# Mutating a nanobody against bacterial acylphosphatase

Target, a bacterial acylphosphatase: MSEIRKRIVFYGRVQGVGFRYTAKYLAQSLQLTGWVKNEWDGTVTMEIQGREPMINKLLVGLNQGHFITIEGMDTEEIPLEKESSFTVR

Starting nanobody, numbered sequentially along the chain: QVQLQESGGGLVQAGGSLRLSCAASGRTRDIVKMGWYRQAPGKEREFVATILEEGVINYADSVKGRFTISRDNAKNTVYLQMNSLKPEDTAVYYCAAKGRRGLRGSLSPSDMDYWGQGTQVTVSS

Predicted structure:
């Protein structure tokens, strides 16, 4: 299966709820790379790369976090990058 | 551009079950979120459940554990399985969908772009 890379902006209860740390742990377990960042406007931006079914598993798993509610996402497919880790910014 | 058709409403005894269906037609590839909302007499339309195209699901607290939203992509159809129904679940249930335009995400009815006609659900004691 080929890899894809997505940039995602998350809307909802996504800041101050352990979102970025949950994303890092899920990405590591699912062998996904990229980064996640809180934005000044209360949204979270993520770039995530790997097999699409694993990306979707990460997204579902994020919303199962006790305090996380993903109400919407703005998603764009972007070019692949050479990357070995998932980081919190 | 998108049409939504609900079915499956009706009268049921408290403790019973119903399954609502919502068939989408038209430009369904543009749909990024579908969901169910309800409006009881004299009340504002309220969020019940949503499912995003990526499979992320949200429920209103009042229905968690009793209602299940699901999707059949082959039929462009979303379902709401309603178990352990209570008289306070009585309402007109609306299917709704959001297109890719308008990037703001919320559970509010105002975030949704397309609406069905509604189907009545009545739960008697």

All structures and effects on binding came from computational prediction rather than measurement.

## 1. Glu54 to Arg, Val56 to Trp, Gly105 to Pro

When Glu54 to Arg, Val56 to Trp and Gly105 to Pro were introduced into the nanobody, the predicted verdict for binding was severe impairment. In CDR2, Glu54 had rested against target Leu59 and Met73, and Val56 against target Leu59 and Asn63. The variant could not be placed reliably, and no single mutation could be blamed.

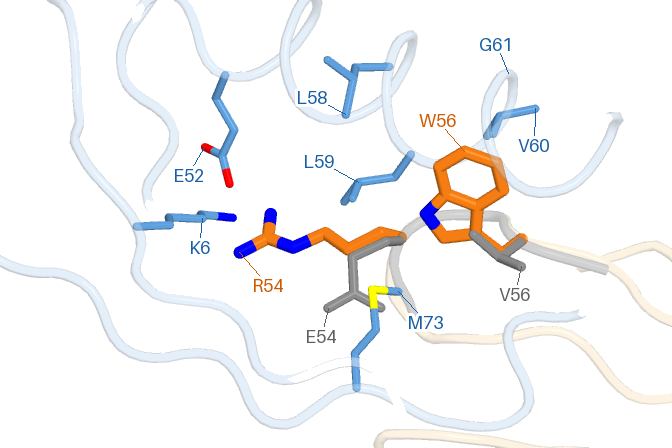
Val56 to Trp and Glu54 to Arg overlaid on the earlier pose, with old side chains gray, new ones orange and target residues, including Leu59, Val60 and Met73, blue. In every panel, a dashed line is a polar contact in that particular model; a bond that most other predictions lack is treated as absent in the text.

## 2. Val56 to Asp, Asn58 to Pro, Leu107 to Ile

The predicted binding outcome for Val56 to Asp, Asn58 to Pro and Leu107 to Ile, compared with the starting design, was a large loss. Asn58 had hydrogen-bonded to target Asn63 and the backbone of target Ile70, which proline's side chain cannot do. That may have contributed, but the mutations came together and yielded no dependable pose.

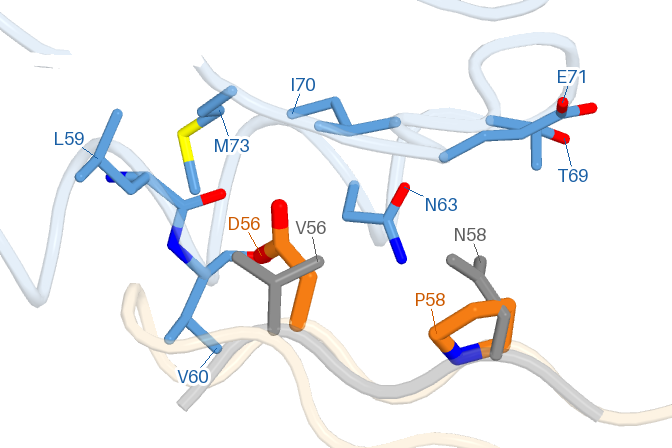
Val56 to Asp and Asn58 to Pro overlaid on the earlier pose, near target Leu59, Asn63 and Ile70.

## 3. Val56 to Ile

The Val56 to Ile variant was predicted to be affinity-lowering. Isoleucine kept valine's contacts with target Leu59 and Asn63 and added Ile70 and Met73, while binder Leu107 lost its backbone hydrogen bond to target Glu71. The extra bulk may have shifted how the nanobody sat.

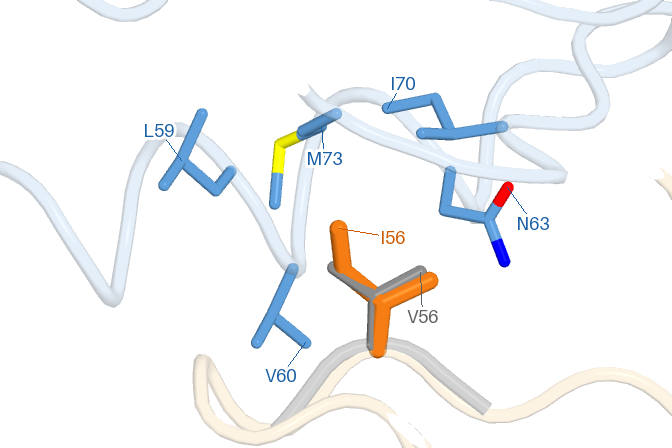
Val56 to Ile beside target Leu59, Asn63, Ile70 and Met73.

## 4. Gly105 to Ser

For the Gly105 to Ser variant, modelled affinity held about steady. Like glycine, serine at this CDR3 position only grazed target Tyr11, Glu71 and Gly72. The backbone bond from binder Leu107 to target Glu71 disappeared again, suggesting that it mattered little. Serine was not kept.

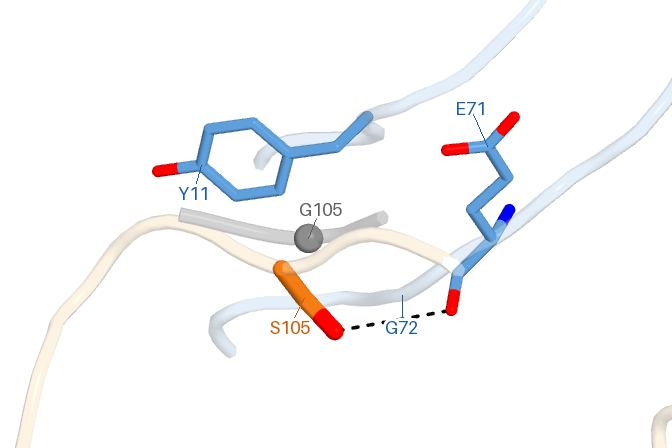
Gly105 to Ser near target Tyr11, Glu71 and Gly72.

## 5. Leu52 to Glu

With Leu52 to Glu, the nanobody was expected to bind far more loosely than the current lead. Leucine had lain against target Gly72 and Met73, whereas the variant found no convincing placement. Burying a charge against this largely nonpolar stretch of strand was probably costly.

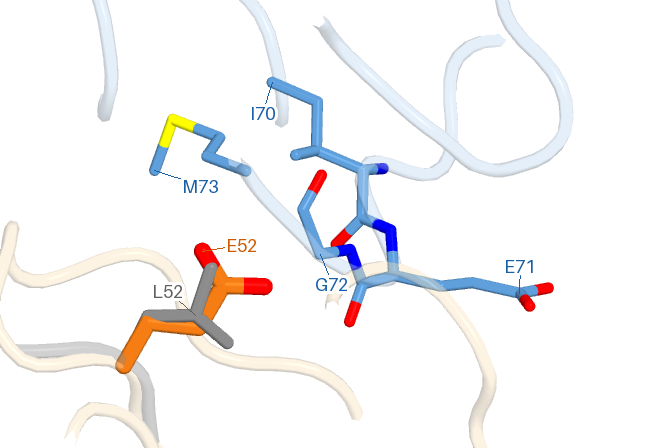
Leu52 to Glu overlaid on the earlier pose, by target Gly72 and Met73.

## 6. Gly55 to Trp

When Gly55 to Trp was introduced, predicted binding was greatly impaired. Glycine had just brushed target Val60, and the variant's pose was uncertain. The CDR2 loop may have needed glycine's flexibility or small size beside the target helix.

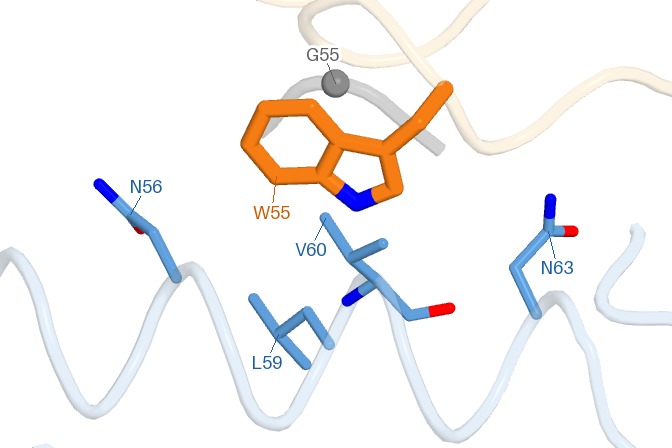
Gly55 to Trp near target Asn56, Leu59, Val60 and Asn63.

## 7. Leu107 to Asn

The computed binding outcome for Leu107 to Asn, against the current lead, was a wash. Asparagine preserved both the packing and the backbone hydrogen bond with target Glu71, so this contact apparently did not require a hydrophobic side chain. The starting design remained the lead.

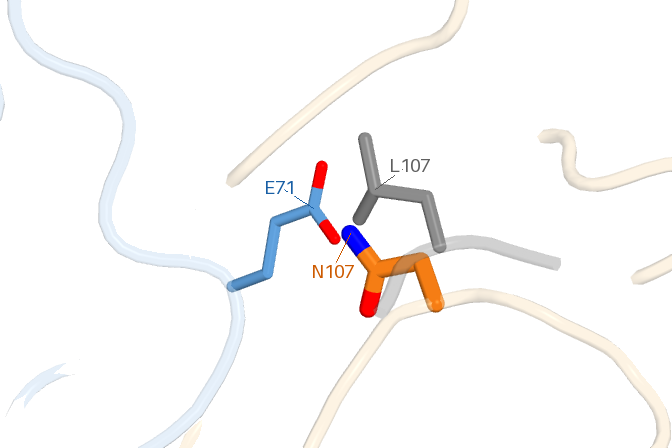
Leu107 to Asn beside target Glu71.

## 8. Leu103 to Arg

The Leu103 to Arg variant was predicted to be affinity-enhancing and became the current lead. Leucine had scarcely reached target Tyr11 and Asp74, but arginine settled against Asp74, plausibly helped by their opposite charges. Binder Arg104 gained a backbone hydrogen bond to the same aspartate, while binder Leu107 lost its own to target Glu71.

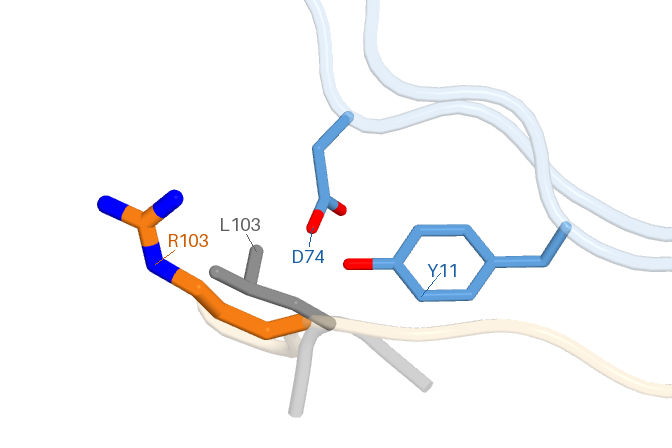
Leu103 to Arg near target Tyr11 and Asp74.

## 9. Val56 to Ile alongside Arg103

For Val56 to Ile in the new lead, predicted affinity declined sharply. Isoleucine again reached beyond target Leu59 and Asn63 to Ile70 and Met73. Crowding near that methionine was a possibility, but the contacts did not explain the size of the drop.

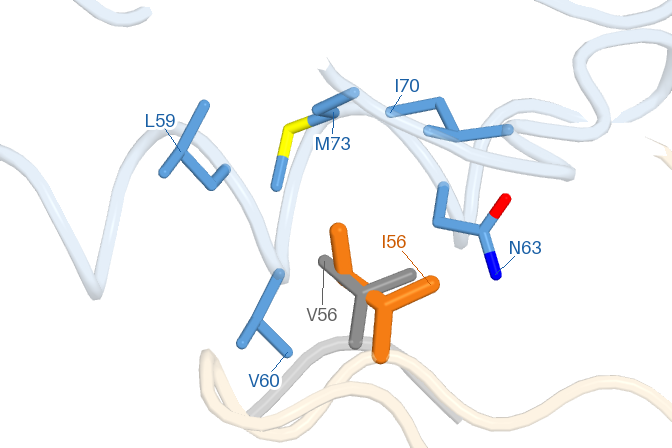
Val56 to Ile among target Leu59, Asn63, Ile70 and Met73.

## 10. Lys33 to His, Gly102 to His, Ser106 to Tyr

With Lys33 to His, Gly102 to His and Ser106 to Tyr, binding was expected to be looser than the current lead's. Position 33 stayed marginally in touch with target Glu71, and position 102 lost its faint contact with target Asp74. Tyr106 traded serine's light touch on target Glu71 for packing against Tyr11 and Gly12, and binder Leu107 regained its backbone bond. Those additions were evidently not enough.

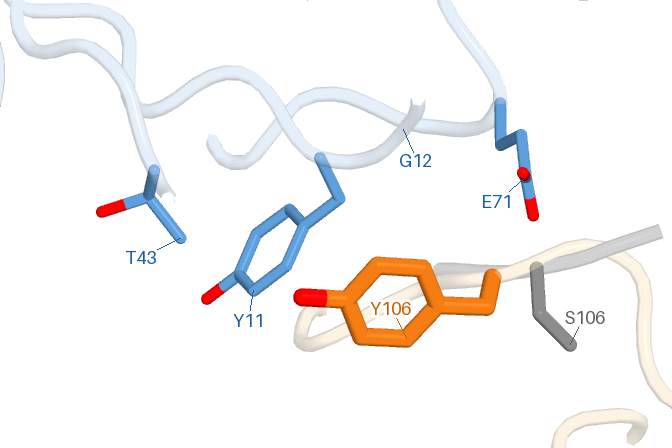
Ser106 to Tyr near target Tyr11, Gly12 and Glu71.

## 11. Leu52 to Ile, Gly105 to Asp, Ser106 to Ala

When Leu52 to Ile, Gly105 to Asp and Ser106 to Ala were introduced, the computed verdict for binding was severe impairment. All three original residues had made only glancing contacts in the lead, and no reliable pose emerged. Repulsion between Asp105 and target Glu71 was one possible cause, though it was not tested alone.

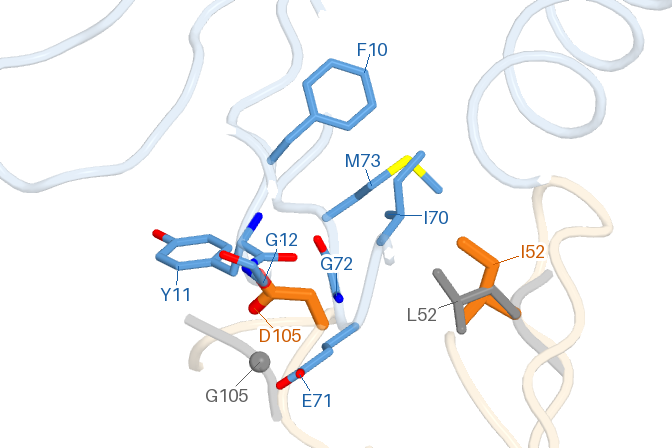
Leu52 to Ile and Gly105 to Asp overlaid on the earlier pose, near target Tyr11, Glu71 and Met73.

## 12. Lys33 to His

The predicted binding outcome for Lys33 to His alone, relative to the current lead, was a large loss. Both residues at this CDR1 position only skimmed target Glu71, but binder Arg104 lost its backbone bond to target Asp74. Lysine's positive charge may have suited this acidic strand better than a mostly neutral histidine.

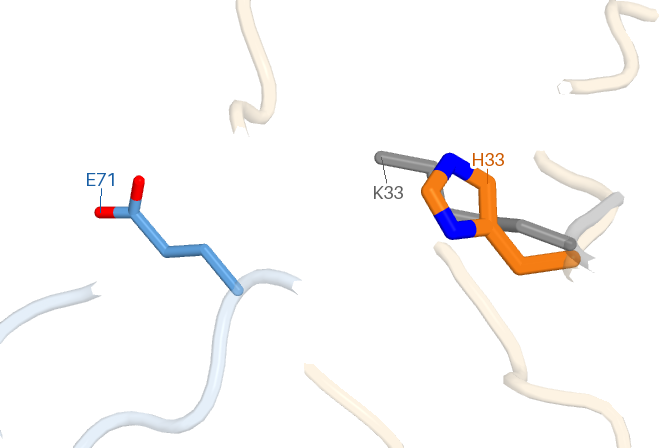
Lys33 to His near target Glu71.

## 13. Gly55 to Ile

The Gly55 to Ile variant was modelled as affinity-lowering. Where glycine had hardly met the target, isoleucine pressed against its Asn56 and Leu59. Binder Glu53 reached target Met73, and binder Arg103 gained a backbone bond to target Tyr11. However, binder Glu54 left target Leu59 and Met73, and Arg103 stopped packing against target Asp74. Bulk here seemed to displace more useful contacts.

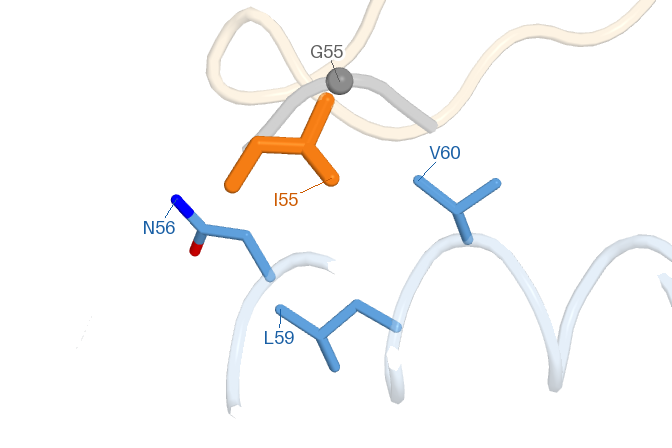
Gly55 to Ile beside target Asn56, Leu59 and Val60.

## 14. Asn58 to Arg

For the Asn58 to Arg variant, computed affinity fell steeply. Asparagine had bridged target Asn63 and the Ile70 backbone, while arginine left the binding mode unresolved. Its long, charged side chain probably could not reproduce that compact pair of hydrogen bonds.

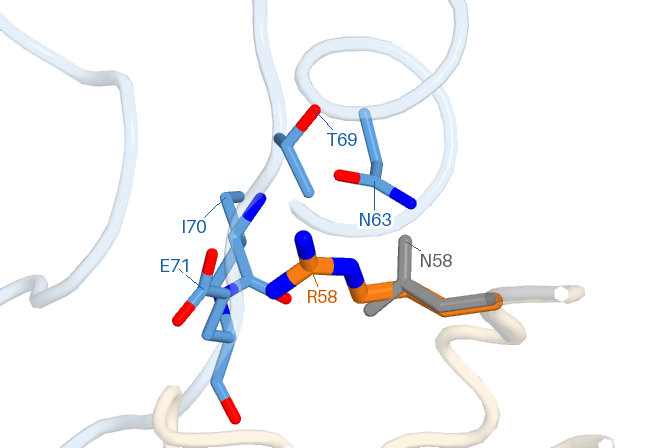
Asn58 to Arg overlaid on the earlier pose, by target Asn63 and Ile70.

## 15. Leu107 to Val

With Leu107 to Val, the nanobody was predicted to bind more loosely than the current lead. Valine still leaned on target Glu71, binder Ser106 joined it there, and binder Glu54 reached target Asn56. These contacts did not account for the loss.

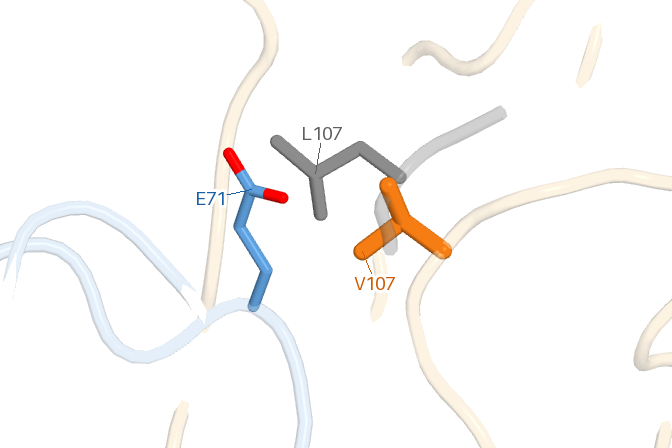
Leu107 to Val beside target Glu71.

## 16. Leu52 to Ile, Val56 to Ile, Gly105 to Met

When Leu52 to Ile, Val56 to Ile and Gly105 to Met were introduced, the predicted verdict for binding was improvement, and all three were kept. Glancing contacts became closer packing, for Ile52 against target Met73 and for Met105 against target Tyr11. Ile56 retained target Leu59 and Asn63 and added Ile70, this time without Met73. Binder Arg104 gained hydrogen bonds to the backbone of target Met73, and binder Glu54 reached target Asn56.

Because Ile56 alone had twice lowered predicted affinity, its effect probably depended on its companions. No single mutation could take the credit.

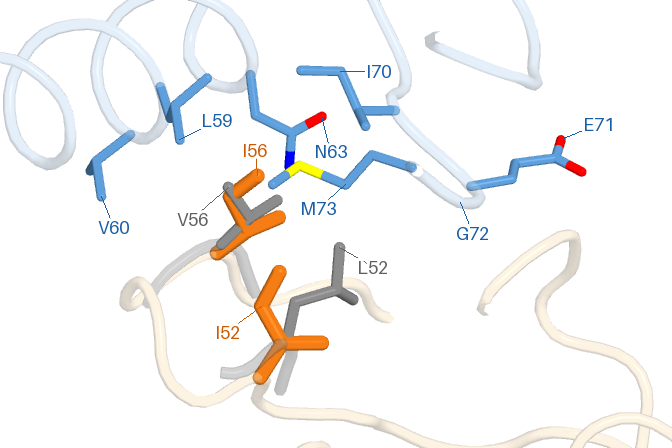
Val56 to Ile and Leu52 to Ile among target Leu59, Asn63, Ile70 and Met73.

## The best design and what the target favored

The best design combined Leu52 to Ile, Val56 to Ile, Leu103 to Arg and Gly105 to Met. Its predicted binding was far better than the starting nanobody's, with a confidently modelled interface.

Final sequence: QVQLQESGGGLVQAGGSLRLSCAASGRTRDIVKMGWYRQAPGKEREFVATIIEEGIINYADSVKGRFTISRDNAKNTVYLQMNSLKPEDTAVYYCAAKGRRGRRMSLSPSDMDYWGQGTQVTVSS

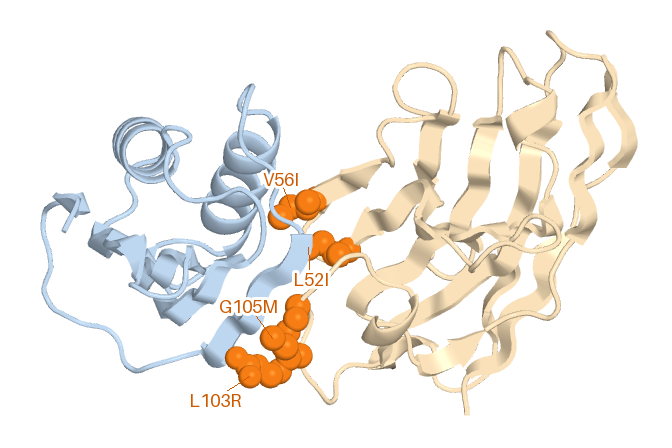
The final complex, with the target pale blue, the binder pale orange and the mutated side chains as orange spheres.

The predictions favored a CDR2 fitted closely to the target's helix and neighboring strand. Aliphatic side chains at binder positions 52 and 56, together with Glu54, covered target Leu59, Ile70 and Met73. Compact, polar Asn58 bonded to target Asn63 and the Ile70 backbone, and the backbone of binder Ile57 also held that asparagine.

Along the acidic strand, they favored positive charge on the binder: Arg103 in a salt bridge with target Asp74, Arg104 bonded to target Met73 and Asp74, and Lys33 near target Glu71. Binder Met105 against target Tyr11 belonged to the best combination, while position 107 accepted leucine or, in the starting design, asparagine.

The predictions disfavored a binder with a negative charge at 52, bulk at 55, arginine at 58, histidine at 33, valine at 107, or isoleucine introduced at 56 on its own.